Designing an antibody Fv against the mRNA interferase RelE/StbE

The target is the mRNA interferase RelE/StbE, from a family of toxins that cleave messenger RNA.

Target sequence: MFQVDFTAAAETDLARPDKPIAQRVLKKLRWLAENFDLITPETLTGPWTNLLKLRVGDYRVLYSCDQDKQRIVVLFVRHRREVYK

The site spans helices, strands and loops and is rich in positive charge, including R24, K28, K53, R55, R60, R80 and R81. The binder is an antibody Fv.

Starting design: VH: EVQLVESGGGLVQPGGSLRLSCAASGFTFSSNEMNWVRQAPGKGLEWVGEIRSKSLDSTTHYAESVKGRFTISRDDSKNSLYLQMNSLKTEDTAVYYCARLAEGGPGGDDDYDYIGPWGQGTTVTVSS VL: DIVMTQTPLSLSVTPGQPASISCKSSQSVENMLEDNLLNWVLQKPGQSPQRLIYEASYRDSGVPDRFSGSGSGTDFTLKISRVEAEDVGVYYCMQYLELITFGQGTKLEIK

Co-folded model of the target and the binder:
């Protein structure tokens, strides 16, 4: 089972949505950590190269994964309509 | 079970006003973006406007055809969505639906967010 | 506004045969995270609309696997591998990247 860690940015991002949305994100991340070896993660390109994307409702969790350490690091939690720079 | 029920439709003269309501149940209303969509007789679907979730400050956006005449609001304590329609025109004659349109993500684990039918609609007729 | 153009506007299909509906947007409906913010919606006769496909290619819960969505950017397709009588109605694509706009609709009929 993978360990899930959050950057300071990801923690800030999780504070913005309503608590029920934040709880859905955390529940989905728990599922991801328990099932990571069974899925093919969705990869990103461009400025997000080497990041992975998890879909949770209208939100996207951008994370990285270290298979050797069995560690998932959540970098951002963003709304799909949000403009990124 | 997710339900959306529109009400408040009726016959109104051009220049008149009408207020539509949408009662929501079966999901966390305050966390969801809500929309009004209309369909004129024999025509396609037309987006009317949106109101964002509480966490996005409940901001509103409108189709150009209704901007300045229609106002969307929400009361999260009552799980209710509203459409105030002013300066009505015959072109506003339609069935009005409330809906969750921009909801994304998988349907399996959290089905009440995706098994959200559109409402049944409420009919607004603008006629002399 | 992003204009959504559907072709054909009307389609008559023999039961058991495939159907294909095209949806083209005036500009990309892909966000910066590479999500294609496009849904397919069906309105059966006398009913409220229902979502079939979200984010271009994901079937909603309970939607039969004979329905599939594909495409990216500006060009999208809904395919029905074998049309059944219950599939009659009007199919709309809709984008939700910048505000929300619907295509004109494609009426599917059984011949």
């Amino acid at each position: 089972m993978f360990q899930v860690d959050f950057t300071a940015a990801a923690e800030t991002d999780l504070a913005r949505p309503d608590k029920p949305i934040a709880q859905r994100v955390l529940k989905k991340l728990r599922w991801l950590a328990e099932n990571f070896d069974l899925i093919t993660p969705e990869t990103l390109t461009g400025p997000w190269t080497n990041l992975l994307k998890l879909r949770v409702g209208d939100y996207r969790v951008l994370y990285s994964c270290d298979q050797d350490k069995q560690r998932i690091v959540v970098l951002f939690v963003r709304h799909r309509r949000e403009v990124y720079k | 079970e997710v339900q959306l029920v529109e009400s408040g439709g009726g016959l109104v003269q051009p220049g008149g006003s009408l207020r539509l309501s949408c009662a929501a149940s079966g999901f966390t209303f305050s966390s969801n973006e809500m929309n009004w969509v209309r369909q004129a007789p024999g025509k396609g679907l037309e987006w009317v406007g949106e109101i964002r979730s509480k966490s996005l400050d409940s901001t509103t956006h409108y189709a150009e055809s209704v901007k300045g005449r229609f106002t969307i609001s929400r009361d999260d304590s009552k799980n209710s969505l509203y459409l105030q329609m002013n300066s009505l025109k015959t072109e506003d004659t339609a069935v009005y639906y409330c809906a969750r349109l921009a909801e994304g993500g998988p349907g399996g684990d959290d089905d009440y967010d995706y098994i959200g039918p559109w409402g049944q609609g409420t009919t607004v007729t603008v006629s002399s | 506004d992003i204009v959504m153009t559907q072709t054909p506007l009307s389609l008559s299909v023999t039961p058991g045969q495939p159907a294909s509906i095209s949806c083209k947007s005036s500009q990309s409906v892909e966000n910066m995270l590479e999500d294609n913010l496009l849904n397919w919606v069906l309105q059966k006769p006398g009913q409220s609309p229902q979502r079939l496909i979200y984010e271009a290619s994901y079937r909603d819960s309970g939607v039969p696997d004979r329905f599939s969505g594909s495409g990216s950017g500006t060009d999208f397709t809904l395919k029905i591998s074998r049309v059944e009588a219950e599939d009659v109605g009007v199919y709309y694509c809709m984008q939700y990247l910048e505000l929300i706009t619907f295509g004109q609709g494609t009426k599917l009929e059984i011949k």

Binder residues are marked heavy or light, and all others belong to the target. Numbering is sequential along each chain. Every structure and outcome here comes from computation, with nothing measured. Each candidate modifies the working design, the best so far, and is compared with it.

What happens with heavy A102->L in CDR-H3 and light L37->Y in CDR-L1?

Prediction: The candidate comes out about level, so the starting design stays. The leucine rests against R80 but lacks the alanine's backbone hydrogen bond to it. The tyrosine keeps its position's contact with R80 and adds a hydrogen bond to that residue's backbone. Other contacts come and go, so gains and losses may cancel.

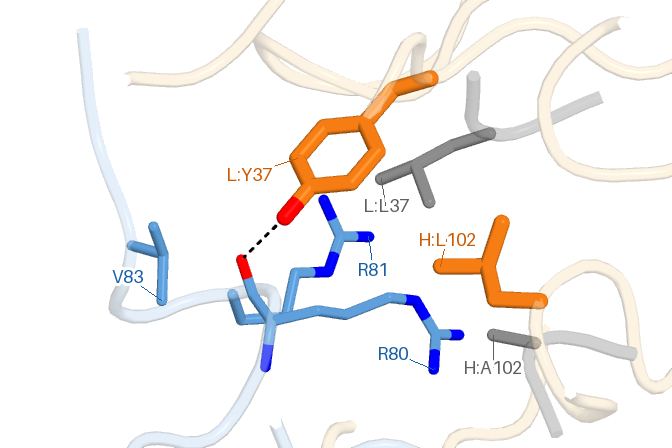
Heavy A102->L and light L37->Y near R80 and R81, with old side chains gray, new ones orange and target residues blue. Only one of the repeated predictions is pictured each time, with dashes for its possible hydrogen bonds; some don't hold up in repeat predictions, and the text doesn't count them.

How do heavy E103->D and light M32->K fare?

Prediction: This pair is predicted to bind better and enters the working design. Shortening heavy E103 gives up a salt bridge with R24, but eases a close approach to the similarly charged D58, and the position gains a backbone hydrogen bond to R80. Light K32 keeps the backbone bond to W48 and lies against Y84 and K85 instead of V83 and Y84. Reduced repulsion may help, though neither change is tested alone.

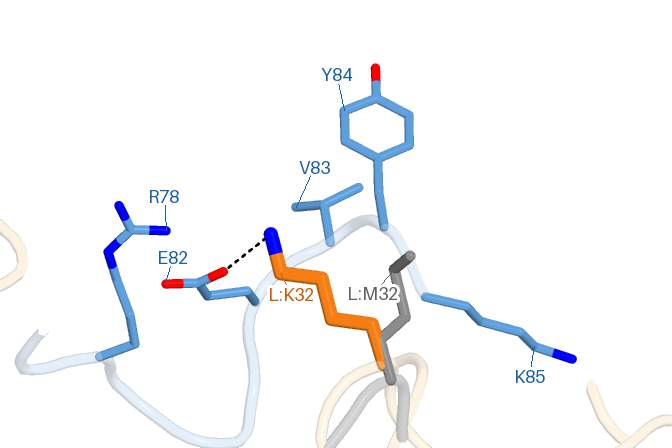
Light M32->K with V83, Y84 and K85.

What if heavy A102->G joins light K32->M, light E34->G and light L37->D?

Prediction: The candidate falls far behind in the prediction and is dropped. Previously, heavy A102 and light L37 both met R80 and R81, while light E34 touched L44 and hydrogen-bonded to T45. No reliable arrangement of the complex now emerges. The glycines remove side chains and may loosen the loops, but the cause cannot be isolated.

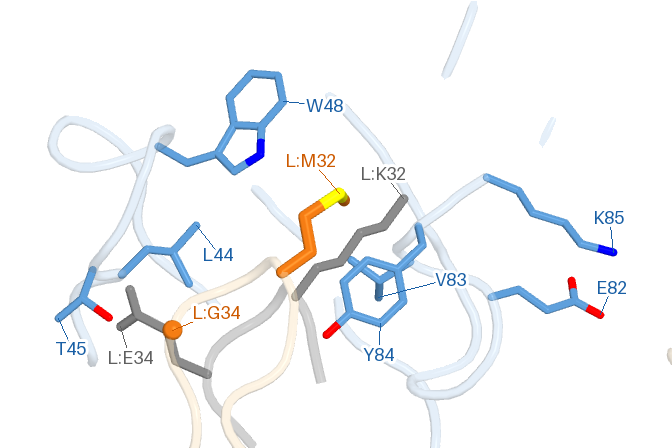
Light K32->M and light E34->G with L44, T45, W48 and Y84.

What follows from heavy L56->Q, heavy G105->Q, light E34->L and light E55->Y?

Prediction: This set is predicted to bind far worse and is discarded. In the working design, light E55 in CDR-L2 forms salt bridges with R55, R60 and R80, which a neutral tyrosine cannot do. Leucine likewise lacks the polar group light E34 offers T45, and heavy L56, which leans on H79, turns polar. These are only possible causes, since the new placement is uncertain.

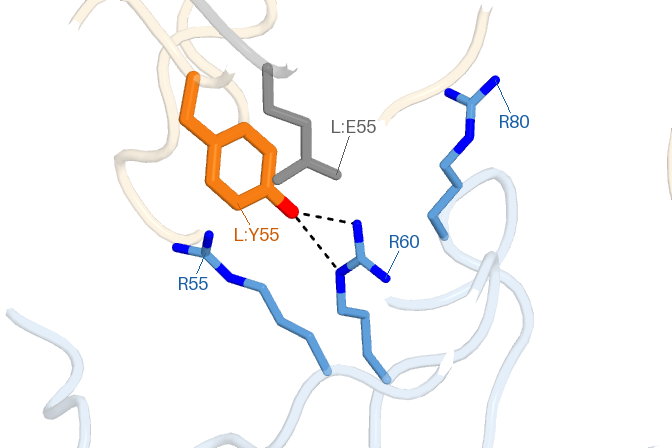
Light E55->Y with R55, R60 and R80.

How about heavy S31->L, heavy E50->N, heavy D109->Q and light E34->L?

Prediction: The candidate underperforms badly in silico and is not kept. Heavy S31 had touched I21, heavy E50 had formed a salt bridge with R81, and heavy D109 had lain against R24. The new complex is too uncertain to read. Removing three acids opposite a basic surface plausibly hurts, and light E34 is again among the residues replaced.

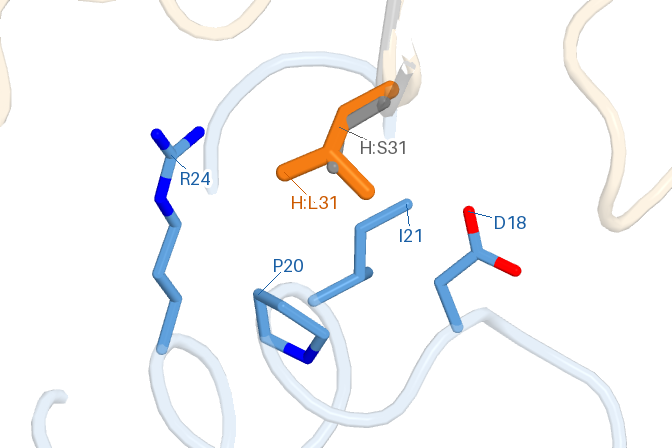
Heavy S31->L with D18, P20, I21 and R24.

What do heavy L56->F in CDR-H2 and heavy P106->D in CDR-H3 do?

Prediction: They come out ahead, and both are carried forward. The phenylalanine sits against H79, as the leucine did. The proline had no consistent contact, whereas the aspartate forms a salt bridge with R24, touches K28 and hydrogen-bonds to the G57 backbone. An acid beside this basic helix is the likelier source of the gain, which comes despite heavy A102 losing its contacts with R80 and R81.

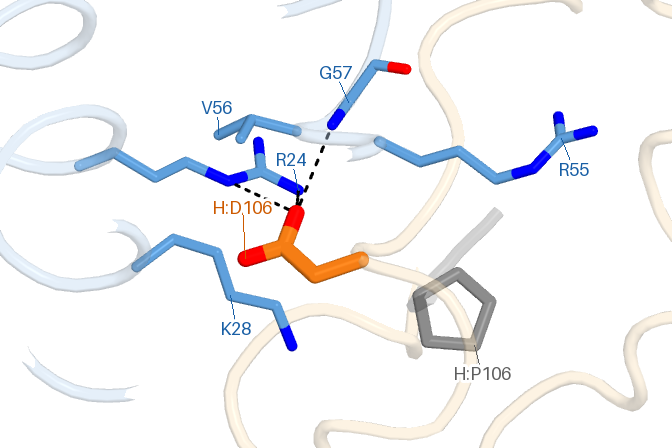
Heavy P106->D with R24, K28 and G57.

What if CDR-H3 takes heavy A102->L, heavy G104->S, heavy G105->P and heavy G107->D?

Prediction: The candidate outperforms the working design in silico and replaces it. Heavy A102 and heavy G104 only grazed the target. Now heavy L102 makes a backbone hydrogen bond to R80 and rests on R81, while heavy S104 hydrogen-bonds to R80 and, through its backbone, to R24. Heavy P105 gives up the glycine's backbone bond with G57.

Heavy D107, at a previously idle position, lies against L54 and R55, pairs with the R55 backbone and makes a backbone bond to K28. Replacing glycines may also steady the loop, but the credit belongs to the whole set.

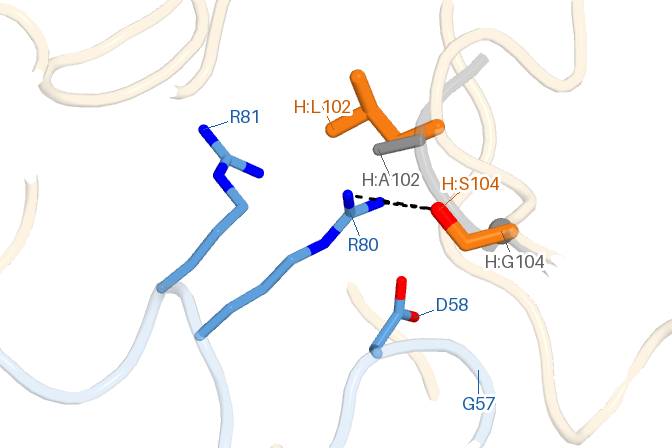
Heavy G104->S and heavy A102->L with G57, D58, R80 and R81.

Where do heavy F56->M and light N31->L lead?

Prediction: Binding is predicted to be far worse, and the pair is dropped. Heavy F56 had contacted H79, and light N31 had hydrogen-bonded to the R80 backbone. Leucine's side chain cannot make that bond, which may matter, but without a dependable model of the complex the methionine cannot be cleared.

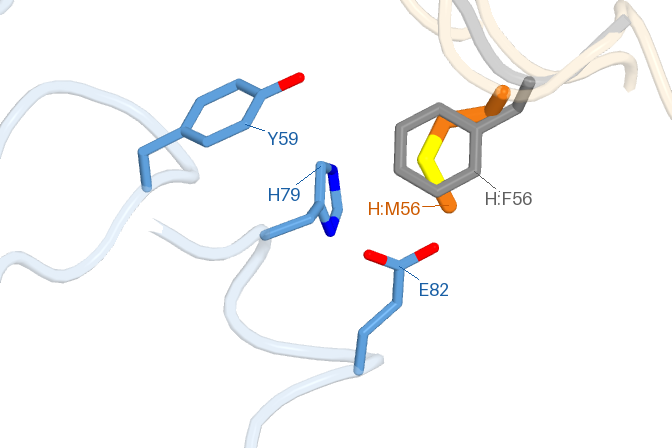
Heavy F56->M with Y59, H79 and E82.

What comes of heavy F56->L with light E30->V, light K32->M and light L99->T?

Prediction: The result is roughly a tie, so the working design stands. Heavy L56 still meets H79, and light V30 stays off the target, like the glutamate. Light M32 keeps the backbone bond to W48 and adds contact with Y84. Light T99 loses a backbone bond to R81, but light E98 picks one up. These positions seem tolerant of these particular changes.

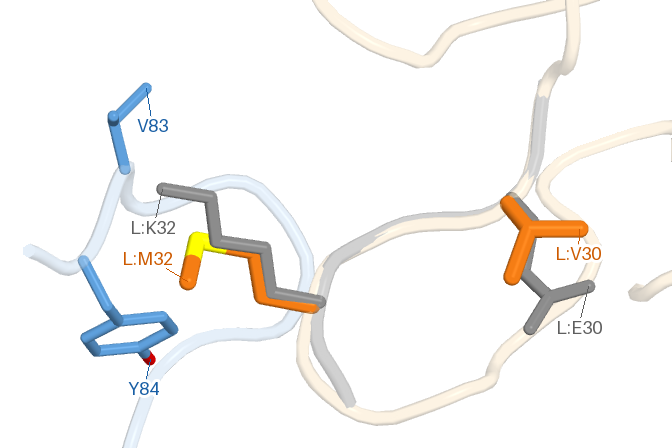
Light K32->M and light E30->V with V83 and Y84.

How does the design respond to heavy G108->L in CDR-H3 and light E98->R in CDR-L3?

Prediction: It performs about the same in silico, and neither change is kept. The leucine settles against the hydrophobic W31 and I39, where glycine only brushed K28 and W31. The arginine just reaches Y84 from a position that lacked contact. Heavy D107 gains a salt bridge with R55, while heavy S104 loses its bond to R80. New contacts need not add up to a gain.

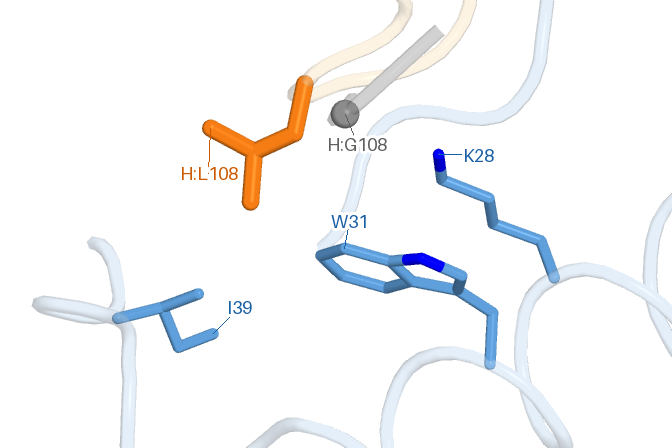
Heavy G108->L with K28, W31 and I39.

What about heavy Y114->E in CDR-H3 with light N31->W in CDR-L1?

Prediction: This candidate comes out behind and is set aside. Heavy E114 loses the tyrosine's faint contact with R24. Light W31 keeps the hydrogen bond to the R80 backbone and presses against R60, R78 and R80, but light L33 loses R60 and heavy L102 loses its bond to R80. The large ring may disturb its neighbours.

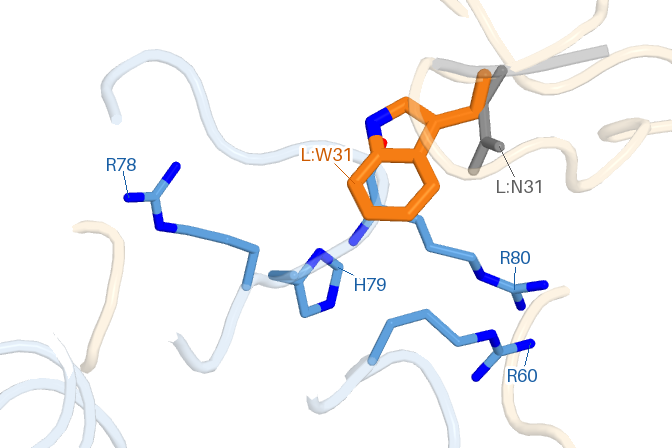
Light N31->W with R60, R78 and R80.

What is the effect of heavy L102->A and heavy D107->P?

Prediction: The pair is predicted to bind worse and is not adopted. The alanine keeps the backbone bond to R80 but no longer reaches R81. The proline retains the bond to K28 while losing L54 and R55. Proline has no backbone NH to donate, which could explain the lost pairing with that strand.

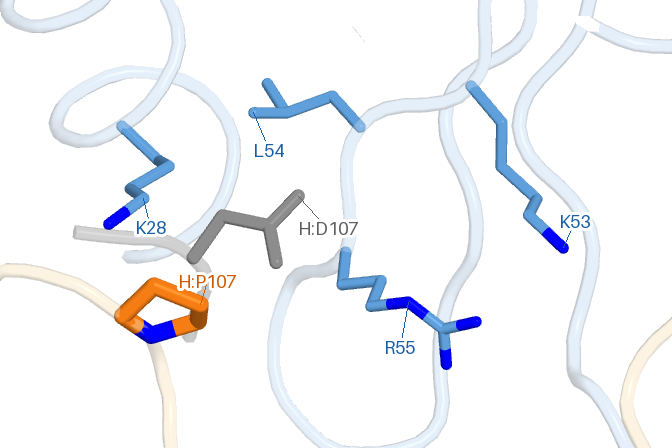
Heavy D107->P with K28, L54 and R55.

How do heavy S104->D, heavy D106->F, heavy D109->L and light L33->W work together?

Prediction: They underperform in silico, leaving the working design unchanged. Heavy D104 gains a salt bridge with R80 but sits near the acidic D58. Heavy L109 spreads over K27, K28 and W31, and light W33 adds L62 and R78. However, heavy F106 loses the R24 salt bridge and G57 hydrogen bond, and heavy D107 loses its bonds to the R55 backbone. The added packing apparently fails to repay these polar losses.

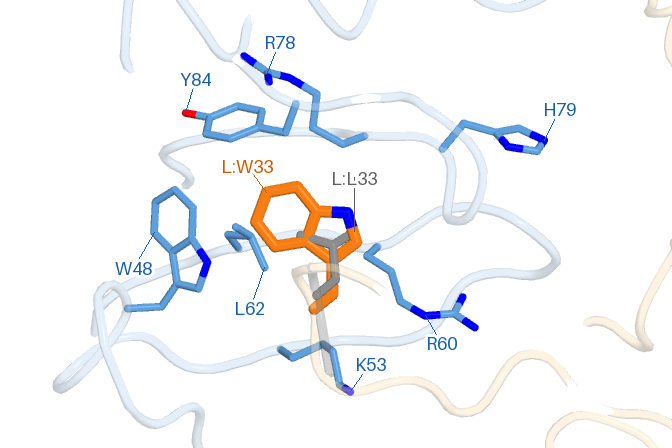
Light L33->W with W48, R60, L62 and R78.

What happens with heavy D106->H and light E98->L?

Prediction: The candidate comes out behind and is dropped. Light L98, like the glutamate, makes no lasting contact. The histidine leaves R24, K28, V56 and G57 to lean on R55, and heavy D107 again loses its strand pairing. This suggests that heavy D106 also helps position its neighbour.

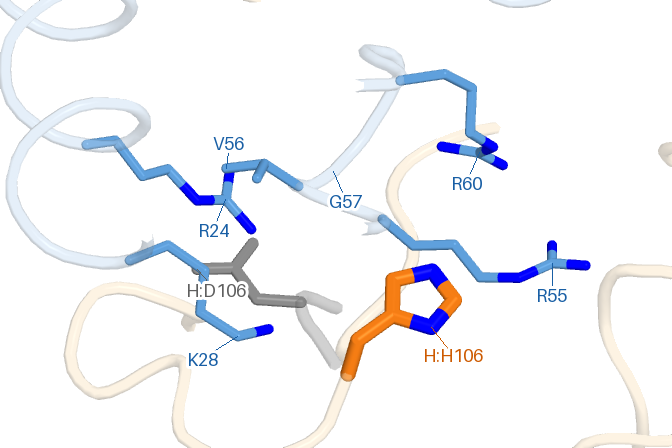
Heavy D106->H with R24, K28, R55 and G57.

What if heavy D106->Q is paired with heavy D107->Y?

Prediction: This candidate is predicted to bind far worse and is discarded. The glutamine touches R55 in place of the aspartate's partners. The tyrosine keeps the backbone bond to K28 but trades L54 and R55 for W31. Heavy D103 picks up a salt bridge with R24, though it also nears D58. Losing both acids and their bonds to the target's backbone probably explains the large drop.

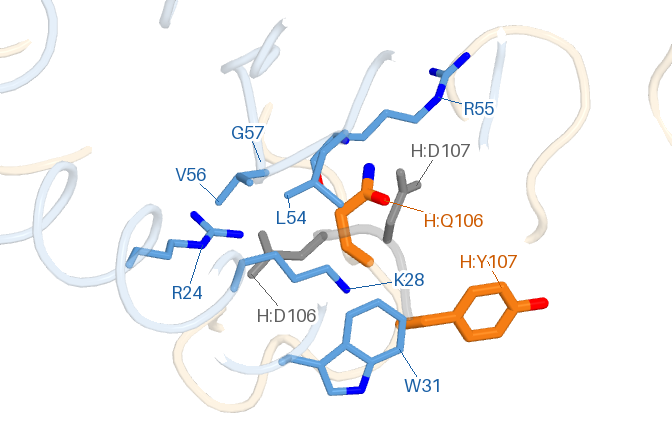
Heavy D106->Q and heavy D107->Y with R24, K28, W31 and R55.

The best design overall is the seventh candidate, predicted to bind far better than the start, with a confidently modelled interface. It carries L56->F, A102->L, E103->D, G104->S, G105->P, P106->D and G107->D in the heavy chain, and M32->K in the light chain.

Final design: VH: EVQLVESGGGLVQPGGSLRLSCAASGFTFSSNEMNWVRQAPGKGLEWVGEIRSKSFDSTTHYAESVKGRFTISRDDSKNSLYLQMNSLKTEDTAVYYCARLLDSPDDGDDDYDYIGPWGQGTTVTVSS VL: DIVMTQTPLSLSVTPGQPASISCKSSQSVENKLEDNLLNWVLQKPGQSPQRLIYEASYRDSGVPDRFSGSGSGTDFTLKISRVEAEDVGVYYCMQYLELITFGQGTKLEIK

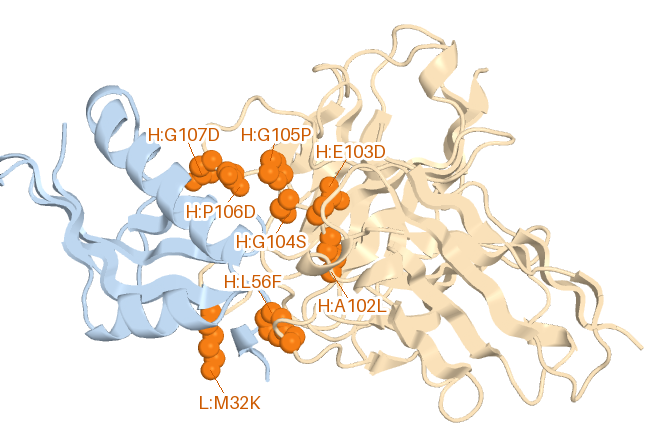
The whole final complex, with the target pale blue, the binder pale orange and side chains that differ from the start as orange spheres.

Against this target, the predictions favor well-placed acids backed by hydrogen bonds to the target's backbone. In CDR-H3, that means heavy D106 facing R24 and G57, heavy D107 along L54 and R55, a small polar heavy S104 at R80, and heavy L102 against R81. They also favor keeping the acids light D35 and light E55 at R55 and R60, light E34 at T45, and heavy E33 and heavy E50 at R81, along with the compact, polar light N31 at R80. Hydrophobic support comes from light L33 at W48 and from heavy F56 or heavy L56 at H79.

The predictions disfavor stripping these acids, putting leucine or tryptophan in place of light N31, and trading polar contacts for bulk. Because every candidate combines changes, each single-position preference remains an inference.